The target is an acetyltransferase (GNAT) family protein from Roseobacteraceae.

Target sequence: MLVYNPNLTEILPLFRGLHNFHVCLSPHVYHAEGTDAELLLHLQELRDEGAVIYAIDAGWGLVAYLLAYAEETSGDAFRRAASRMTIDHLYIAPTHRGRGLGHQLIAALEADMRAKGGSHWRVGQDATNVSATEFYVAVGARRRVLFLEKRLYPS

Starting antibody Fv, numbered sequentially along each chain: VH: QVQLEQSGAEVKKPGSSVKVSCKASGPPENYGAVSWVRQAPGQGLEWMGRIFPYRGVTNYAQKFQGRVTFTADKSTATSYMELRSLKSEDTAVYYCARMDREKDSRGLGVWGLGTTVTVSS VL: DIVMTQSPLSLPVIPGEPASISCRSSQSLLNLFGNTFLDWYLQKPGQSPQLLIYLASDRFSGVPDRFSGSGSGTDFTLTISRVEAEDVGVYYCLQSQRNTPWTFGGGTKLEIK

Predicted starting complex, target first:
């Protein structure tokens, strides 16, 4: 069942799962020492800045969520004005993967965007996260910008 | 209820720096982002920027970029605003402010009492 | 930066009568989720600012019903249905859009005739 802007304490276990995934994927960027209280305050700061959350309730708890925020750009001498969403979080509990829940969350975001005149959504992700790339391509996203990194010191 | 306690008034010479503190009290679940706002004598309110201690993000108004630094100490629930290379035009009352999460508002519902900073030769 | 223009600069009123304060933004404050991040604040003489209205029209807890906010897009109004002596002070609008620096209007001084 799709839920809009649920209580952040219900999101917190899923956010912990997402964070743990990022720690495993990119330990140079993320550490695992944050408390639940600190993670909850992190979510509160995102909500305070206007982030919205689409979540899926399995009846006994939330099993998936998407967190996004709106951006309005006015355009300039060579760029068009745009209304877009940036997806900051997308997470599905391991026990509920492969059931189309990610597609449901994206569809909910896109329906709201179409109703309000949004032009596109975007998401950034770690280059090594192949499964996320395959998911976003499957829902119709295309690679547009590539960020490259050179570290100056060996790790 | 969260309250914001600011450090005391300061008198500074041009070219020096000032660091104003803003300590939050009340339940820790209500802590978070802090905005800094100043008001020169007889003038309106001017937003200087904000800090998100739990996201690790800081935004500065362009006018202050390069001259101001916001920091936070999460263990003491204290935010700091340091303004460098002070000029007489920086004479103002400096406020910290934040959202009131207990009242679920999106506006700046909690304000400090202000810290008067006077810059004179 | 988004410029916020308030009018009038000074507003003398008779107690018991209505008052309106205007705020205009240089660009639309409506976002894709339908939110309008426009606040109203009152600064009474010698005090810190206090929040009255957020999201253009939502009253902050404890604010009397005589205060109301309206408007969308670029034009916003704070209305006081029946001015009381305690309402004296300077009123400011603030736009708080996520991806721009926040900016206050220049202020409107409400005073008793």
């Amino acid at each position: 069942m799709l839920v809009y802007n649920p209580n952040l304490t219900e999101i917190l276990p899923l956010f912990r799962g997402l964070h743990n995934f990022h720690v495993c994927l990119s330990p140079h960027v993320y550490h695992a020492e944050g408390t639940d209280a600190e993670l909850l305050l992190h979510l509160q700061e995102l909500r305070d800045e206007g982030a919205v959350i689409y979540a899926i309730d399995a009846g006994w708890g939330l099993v998936a969520y998407l967190l996004a925020y709106a951006e309005e750009t006015s355009g300039d001498a060579f760029r068009r004005a745009a209304s877009r969403m940036t997806i900051d979080h997308l997470y599905i509990a391991p026990t509920h993967r492969g059931r189309g829940l990610g597609h449901q969350l994206i569809a909910a975001l896109e329906a709201d965007m179409r109703a309000k005149g949004g032009s596109h959504w975007r998401v950034g992700q770690d280059a090594t996260n192949v499964s996320a790339t395959e998911f976003y391509v499957a829902v119709g996203a295309r690679r547009r910008v590539l960020f490259l990194e050179k570290r100056l010191y060996p790790s | 209820q969260v309250q914001l306690e600011q450090s005391g008034a300061e008198v500074k010479k041009p070219g020096s720096s000032v660091k104003v503190s803003c300590k939050a009290s009340g339940p820790p679940e209500n802590y978070g982002a802090v905005s800094w706002v100043r008001q020169a004598p007889g003038q309106g309110l001017e937003w200087m920027g904000r800090i998100f201690p739990y996201r690790g993000v800081t935004n500065y108004a362009q006018k202050f970029q390069g001259r101001v630094t916001f920091t936070a100490d999460k263990s003491t629930a204290t935010s700091y605003m340091e303004l460098r290379s002070l000029k007489s035009e920086d004479t103002a009352v400096y406020y910290c402010a934040r959202m009131d999460r207990e009242k679920d508002s999106r506006g700046l519902g909690v304000w400090g009492l202000g810290t008067t900073v006077t810059v004179s030769s | 930066d988004i410029v916020m223009t308030q009018s009038p600069l000074s507003l003398p009123v008779i107690p018991g009568e209505p008052a309106s304060i205007s705020c205009r933004s240089s660009q639309s404050l409506l976002n894709l989720f339908g939110n309008t991040f426009l606040d109203w604040y009152l600064q009474k003489p010698g005090q810190s600012p206090q929040l009255l209205i957020y999201l253009a029209s939502d009253r902050f807890s404890g604010v009397p019903d005589r205060f109301s906010g309206s408007g969308s897009g670029t034009d916003f109004t704070l209305t006081i249905s029946r001015v009381e002596a305690e309402d004296v002070g300077v009123y400011y609008c603030l736009q708080s859009q996520r991806n721009t620096p926040w900016t206050f209007g220049g202020g409107t001084k409400l005073e008793i005739k």

Every structure and every effect on binding here is a computational prediction, not a measurement.

The first variant mutates light leucine 32 to isoleucine, phenylalanine 33 to tyrosine and asparagine 99 to proline. Light Leu32 and Phe33 both rest against target Met85, while light Asn99 hydrogen-bonds to the backbone of target Glu72. The variant is predicted to bind about as well as the start, which remains the incumbent, the best design so far. The tyrosine gains a hydrogen bond to target Tyr54, but proline cannot donate one to Glu72, so gain and loss may cancel.

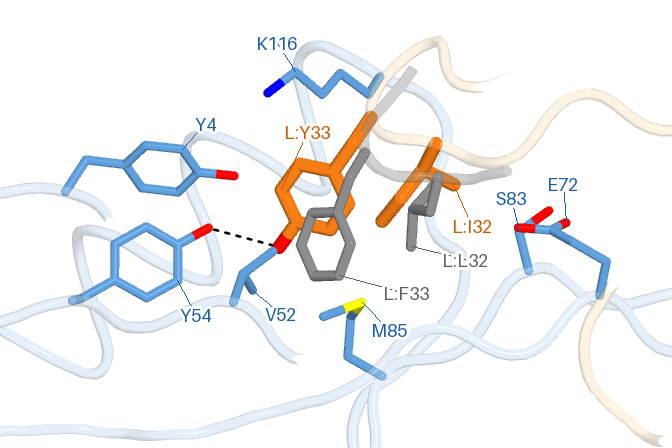
Light phenylalanine 33 to tyrosine and leucine 32 to isoleucine (old side chains gray, new orange), with target Tyr54, Glu72 and Met85 (blue). Here and below, any dashes link polar atoms that lie close in one sampled model; the discussion ignores those that don't recur across predictions.

The next variant pairs heavy methionine 99 to arginine with light phenylalanine 33 to tyrosine. The methionine touches target Asp48, and the phenylalanine sits by target Val52 and Met85. With both included, modelled binding tracks the incumbent closely, and neither is kept. The arginine forms a salt bridge with Asp48 and the tyrosine again reaches target Tyr54. Stripping water from these polar groups may cost what the new bonds return.

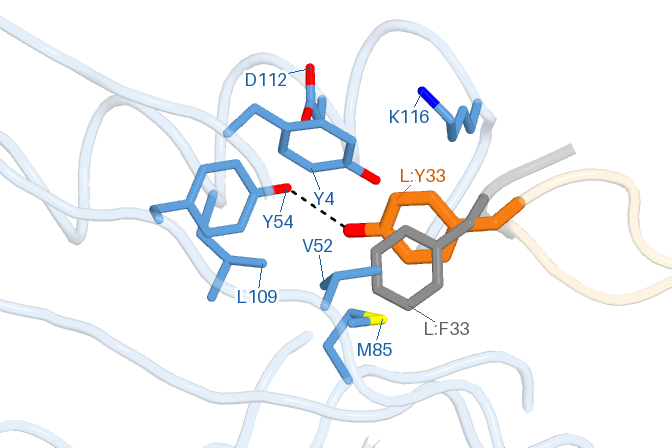
Light phenylalanine 33 to tyrosine, with target Val52, Tyr54 and Met85.

Heavy proline 28 to glutamate comes with heavy arginine 101 to phenylalanine. The proline grazes target Leu41, while the arginine lies against target Gln44 and forms a salt bridge with Asp48. The pair greatly weakens predicted binding. No reliable complex emerges, but removing a positive charge and adding a negative one plausibly suits this acidic helix poorly.

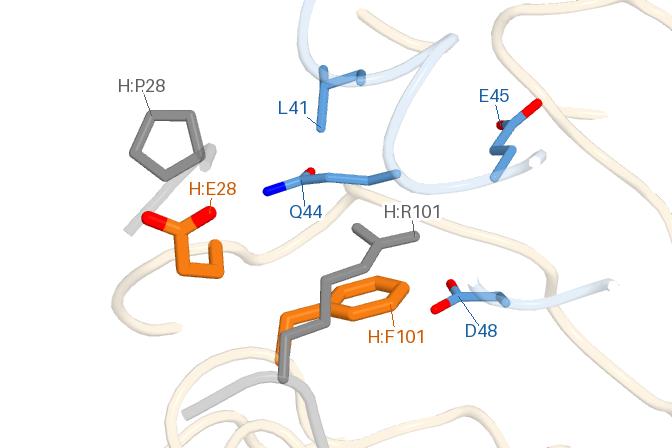
Heavy arginine 101 to phenylalanine and proline 28 to glutamate, with target Leu41, Gln44 and Asp48.

Another variant combines heavy methionine 99 to isoleucine, heavy aspartate 104 to asparagine and light leucine 30 to valine. The methionine touches target Asp48, the aspartate has no lasting partner, and the leucine brushes target Glu72. Predicted recognition of the target improves, making this the incumbent. The three positions contact much what they did before, though light Phe33 now meets target Lys116. Shedding a negative charge may help against an acidic surface, but the contacts single out no mutation.

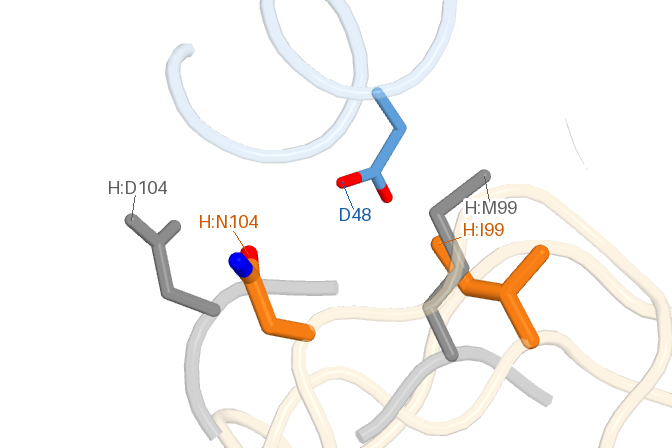
Heavy methionine 99 to isoleucine and aspartate 104 to asparagine, with target Asp48.

On this background come heavy arginine 50 to tyrosine and tyrosine 54 to serine. Heavy Arg50 pairs with target Glu49, and heavy Tyr54 spans target Glu38, Leu41, His42 and Glu45. The variant is expected to fall far short of the incumbent. The salt bridge at heavy 50 disappears, and serine reaches only Leu41 and Glu45. Either loss could be responsible.

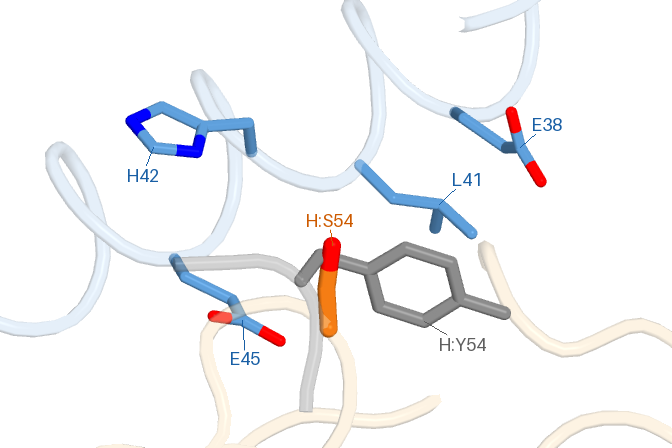
Heavy tyrosine 54 to serine, with target Glu38, Leu41, His42 and Glu45.

The following variant mutates heavy proline 28 to alanine, heavy tyrosine 54 to aspartate and light leucine 32 to isoleucine. In the incumbent, the proline and tyrosine both contact target Leu41, and the leucine meets target Met85, Lys116 and Gly118. The computed effect on binding is a large reduction. The antibody cannot be placed with confidence, though an aspartate near target Glu38 and Glu45 would probably be repelled.

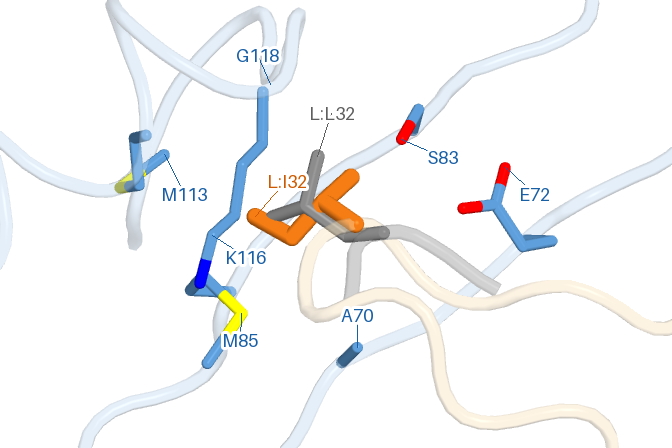
Light leucine 32 to isoleucine, with target Met85, Lys116 and Gly118.

Heavy phenylalanine 52 to asparagine is tried with light asparagine 99 to serine. The ring lies across target Glu45 and Glu49, and light Asn99 touches target Glu71 and bonds to the Glu72 backbone. This variant is predicted to be much the weaker binder. Its contacts are too uncertain to read, but both replacements are smaller and may not reach the old partners.

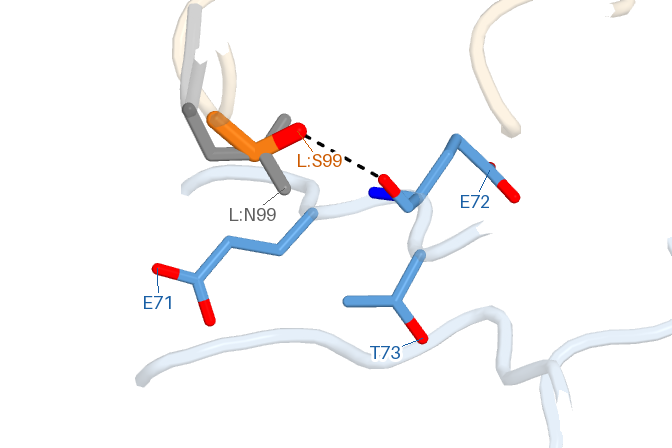
Light asparagine 99 to serine, with target Glu71, Glu72 and Thr73.

Three heavy mutations follow: glycine 32 to proline, proline 53 to phenylalanine and arginine 101 to lysine. The glycine and proline skim target Asp48 and Glu45 respectively, while the arginine pairs with Asp48. With these included, the antibody is expected to underperform the incumbent by a wide margin. No dependable arrangement is found. Exchanging glycine and proline residues may reshape the loops, so lysine cannot be blamed alone.

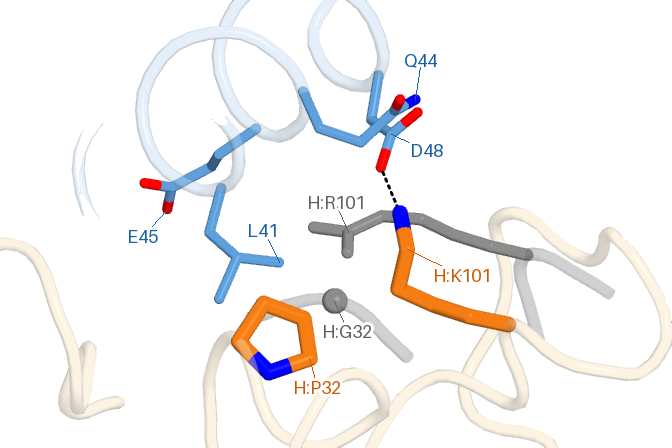
Heavy arginine 101 to lysine and glycine 32 to proline, with target Gln44, Glu45 and Asp48.

Heavy arginine 101 to lysine is then paired with light valine 30 to threonine. The arginine engages target Gln44 and Asp48, and the valine only brushes target Glu72. Together they sharply weaken modelled binding. Threonine stays as peripheral as valine, whereas lysine loses the salt bridge. This suggests that arginine's reach and broad guanidinium group matter beyond its charge, although that mutation is not isolated.

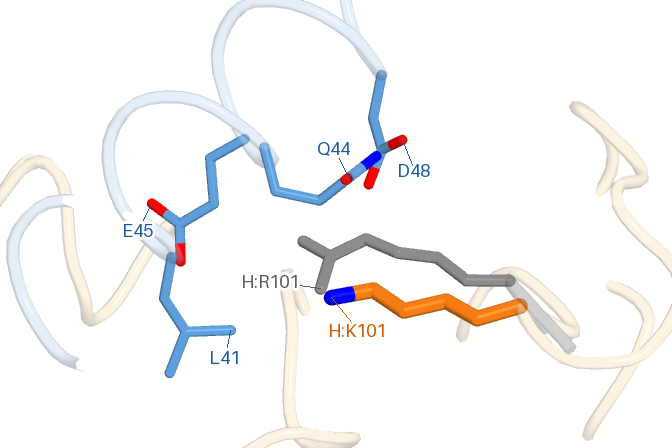
Heavy arginine 101 to lysine, with target Gln44 and Asp48.

In the light chain, asparagine 31 to glycine accompanies asparagine 99 to glutamine. Light Asn31 grazes target Ala70 and Glu72, and light Asn99 holds the Glu72 backbone. Predicted recognition is poorer than in the incumbent. Glutamine loses that hydrogen bond, perhaps because its extra carbon misplaces the amide. Light Phe33 also leaves target Ala70, and heavy Arg106 releases the backbone of target Asp48.

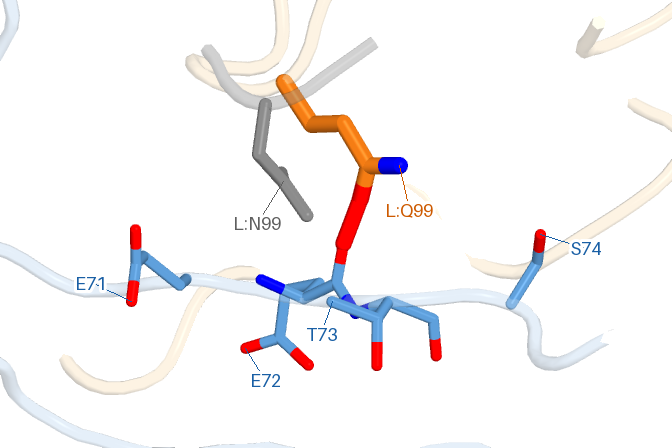
Light asparagine 99 to glutamine, with target Glu71, Glu72 and Thr73.

Next, heavy valine 34 to alanine joins light phenylalanine 33 to tyrosine. The valine makes no consistent target contact, while the phenylalanine touches target Val52, Ala70, Met85 and Lys116. The variant is expected to surpass the incumbent, and replaces it. The tyrosine hydrogen-bonds to target Tyr54 and touches target Tyr4, its hydroxyl apparently suiting the polar edge of a hydrophobic patch. Earlier variants with this tyrosine only tie, so the alanine or the inherited mutations may contribute.

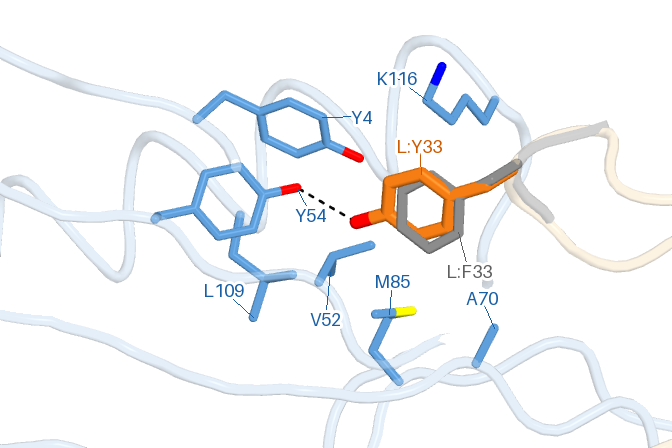
Light phenylalanine 33 to tyrosine, with target Tyr4, Val52, Tyr54 and Met85.

From there, a variant mutates heavy arginine 101 to lysine, light leucine 32 to isoleucine and light tyrosine 33 to tryptophan. The arginine pairs with target Asp48, the leucine nestles among target Met85, Met113, Lys116 and Gly118, and the tyrosine bonds to target Tyr54. The predicted effect is a reduction in binding. Lysine keeps the salt bridge this time, but isoleucine retains only Met85, tryptophan loses the Tyr54 bond, and light Gln27 and Asn99 lose their hydrogen bonds. The altered shapes may unseat the light loops.

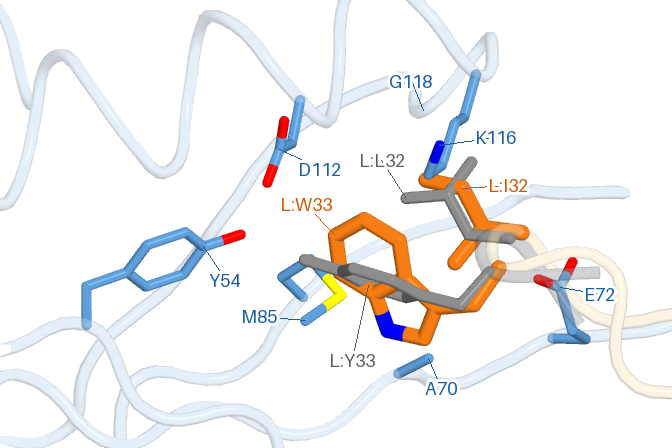
Light tyrosine 33 to tryptophan and leucine 32 to isoleucine, with target Tyr54, Met85 and Lys116.

Heavy glutamate 29 to glutamine is combined with heavy arginine 55 to tyrosine. The glutamate skims target Leu41, and the arginine lies along target His42, Glu45 and Leu46. The variant is modelled as the weaker binder. Tyrosine keeps the backbone hydrogen bond to Glu45 but no longer rests against it, and heavy Ile99 and Arg101 lose some packing. A flexible, positive side chain may fit this helix better.

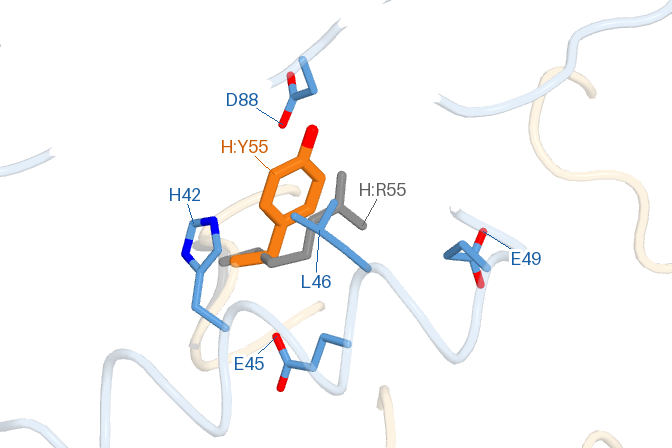
Heavy arginine 55 to tyrosine, with target His42, Glu45 and Leu46.

Another variant mutates heavy glycine 32 to alanine and arginine 101 to tyrosine. The glycine just reaches target Asp48, the arginine's salt-bridge partner. With both included, predicted binding trails far behind the incumbent. There is no trustworthy structure to inspect, but a neutral ring presumably cannot replace the charge pair.

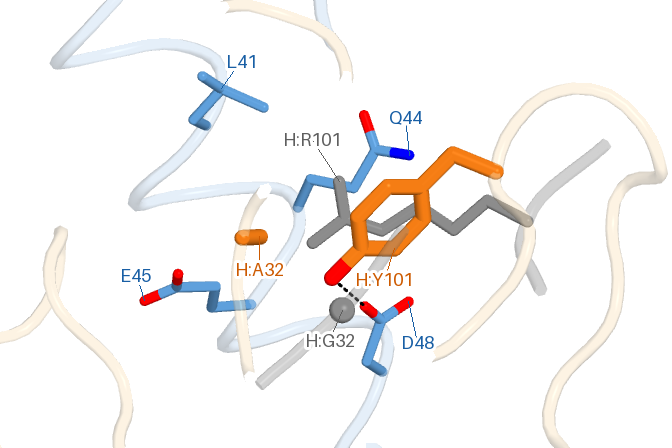
Heavy arginine 101 to tyrosine and glycine 32 to alanine, with target Gln44 and Asp48.

The best design overall carries heavy Ala34, Ile99 and Asn104 with light Val30 and Tyr33. It is predicted to bind far better than the start, with moderate confidence in the modelled interface.

Final sequence: VH: QVQLEQSGAEVKKPGSSVKVSCKASGPPENYGAASWVRQAPGQGLEWMGRIFPYRGVTNYAQKFQGRVTFTADKSTATSYMELRSLKSEDTAVYYCARIDREKNSRGLGVWGLGTTVTVSS VL: DIVMTQSPLSLPVIPGEPASISCRSSQSLVNLYGNTFLDWYLQKPGQSPQLLIYLASDRFSGVPDRFSGSGSGTDFTLTISRVEAEDVGVYYCLQSQRNTPWTFGGGTKLEIK

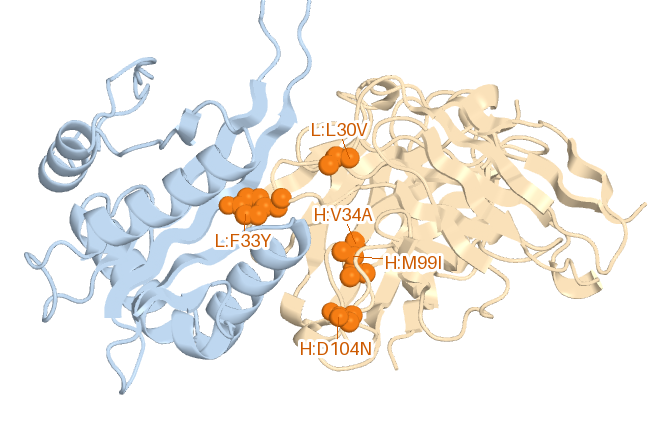
The final complex, with the target pale blue, the antibody pale orange and mutated side chains as orange spheres.

Against the target's acidic helix, from Glu38 to Glu49, the predictions favor positive and aromatic side chains. Heavy Arg50 and Arg101 pair with target Glu49 and Asp48, while heavy Phe52, Tyr54 and Arg55 cover the helix face. Around target Met85, they favor leucine at light 32 and an aromatic ring at light 33, where tyrosine can also bond to target Tyr54. Light Asn99 supplies a short amide for the backbone of target Glu72.

The predictions disfavor replacing heavy Arg101, even with lysine, putting small polar residues at heavy 52 or 54, and adding negative charge near the helix. Because every variant combines mutations, each of these preferences is an inference, best supported where it recurs, as at heavy 101.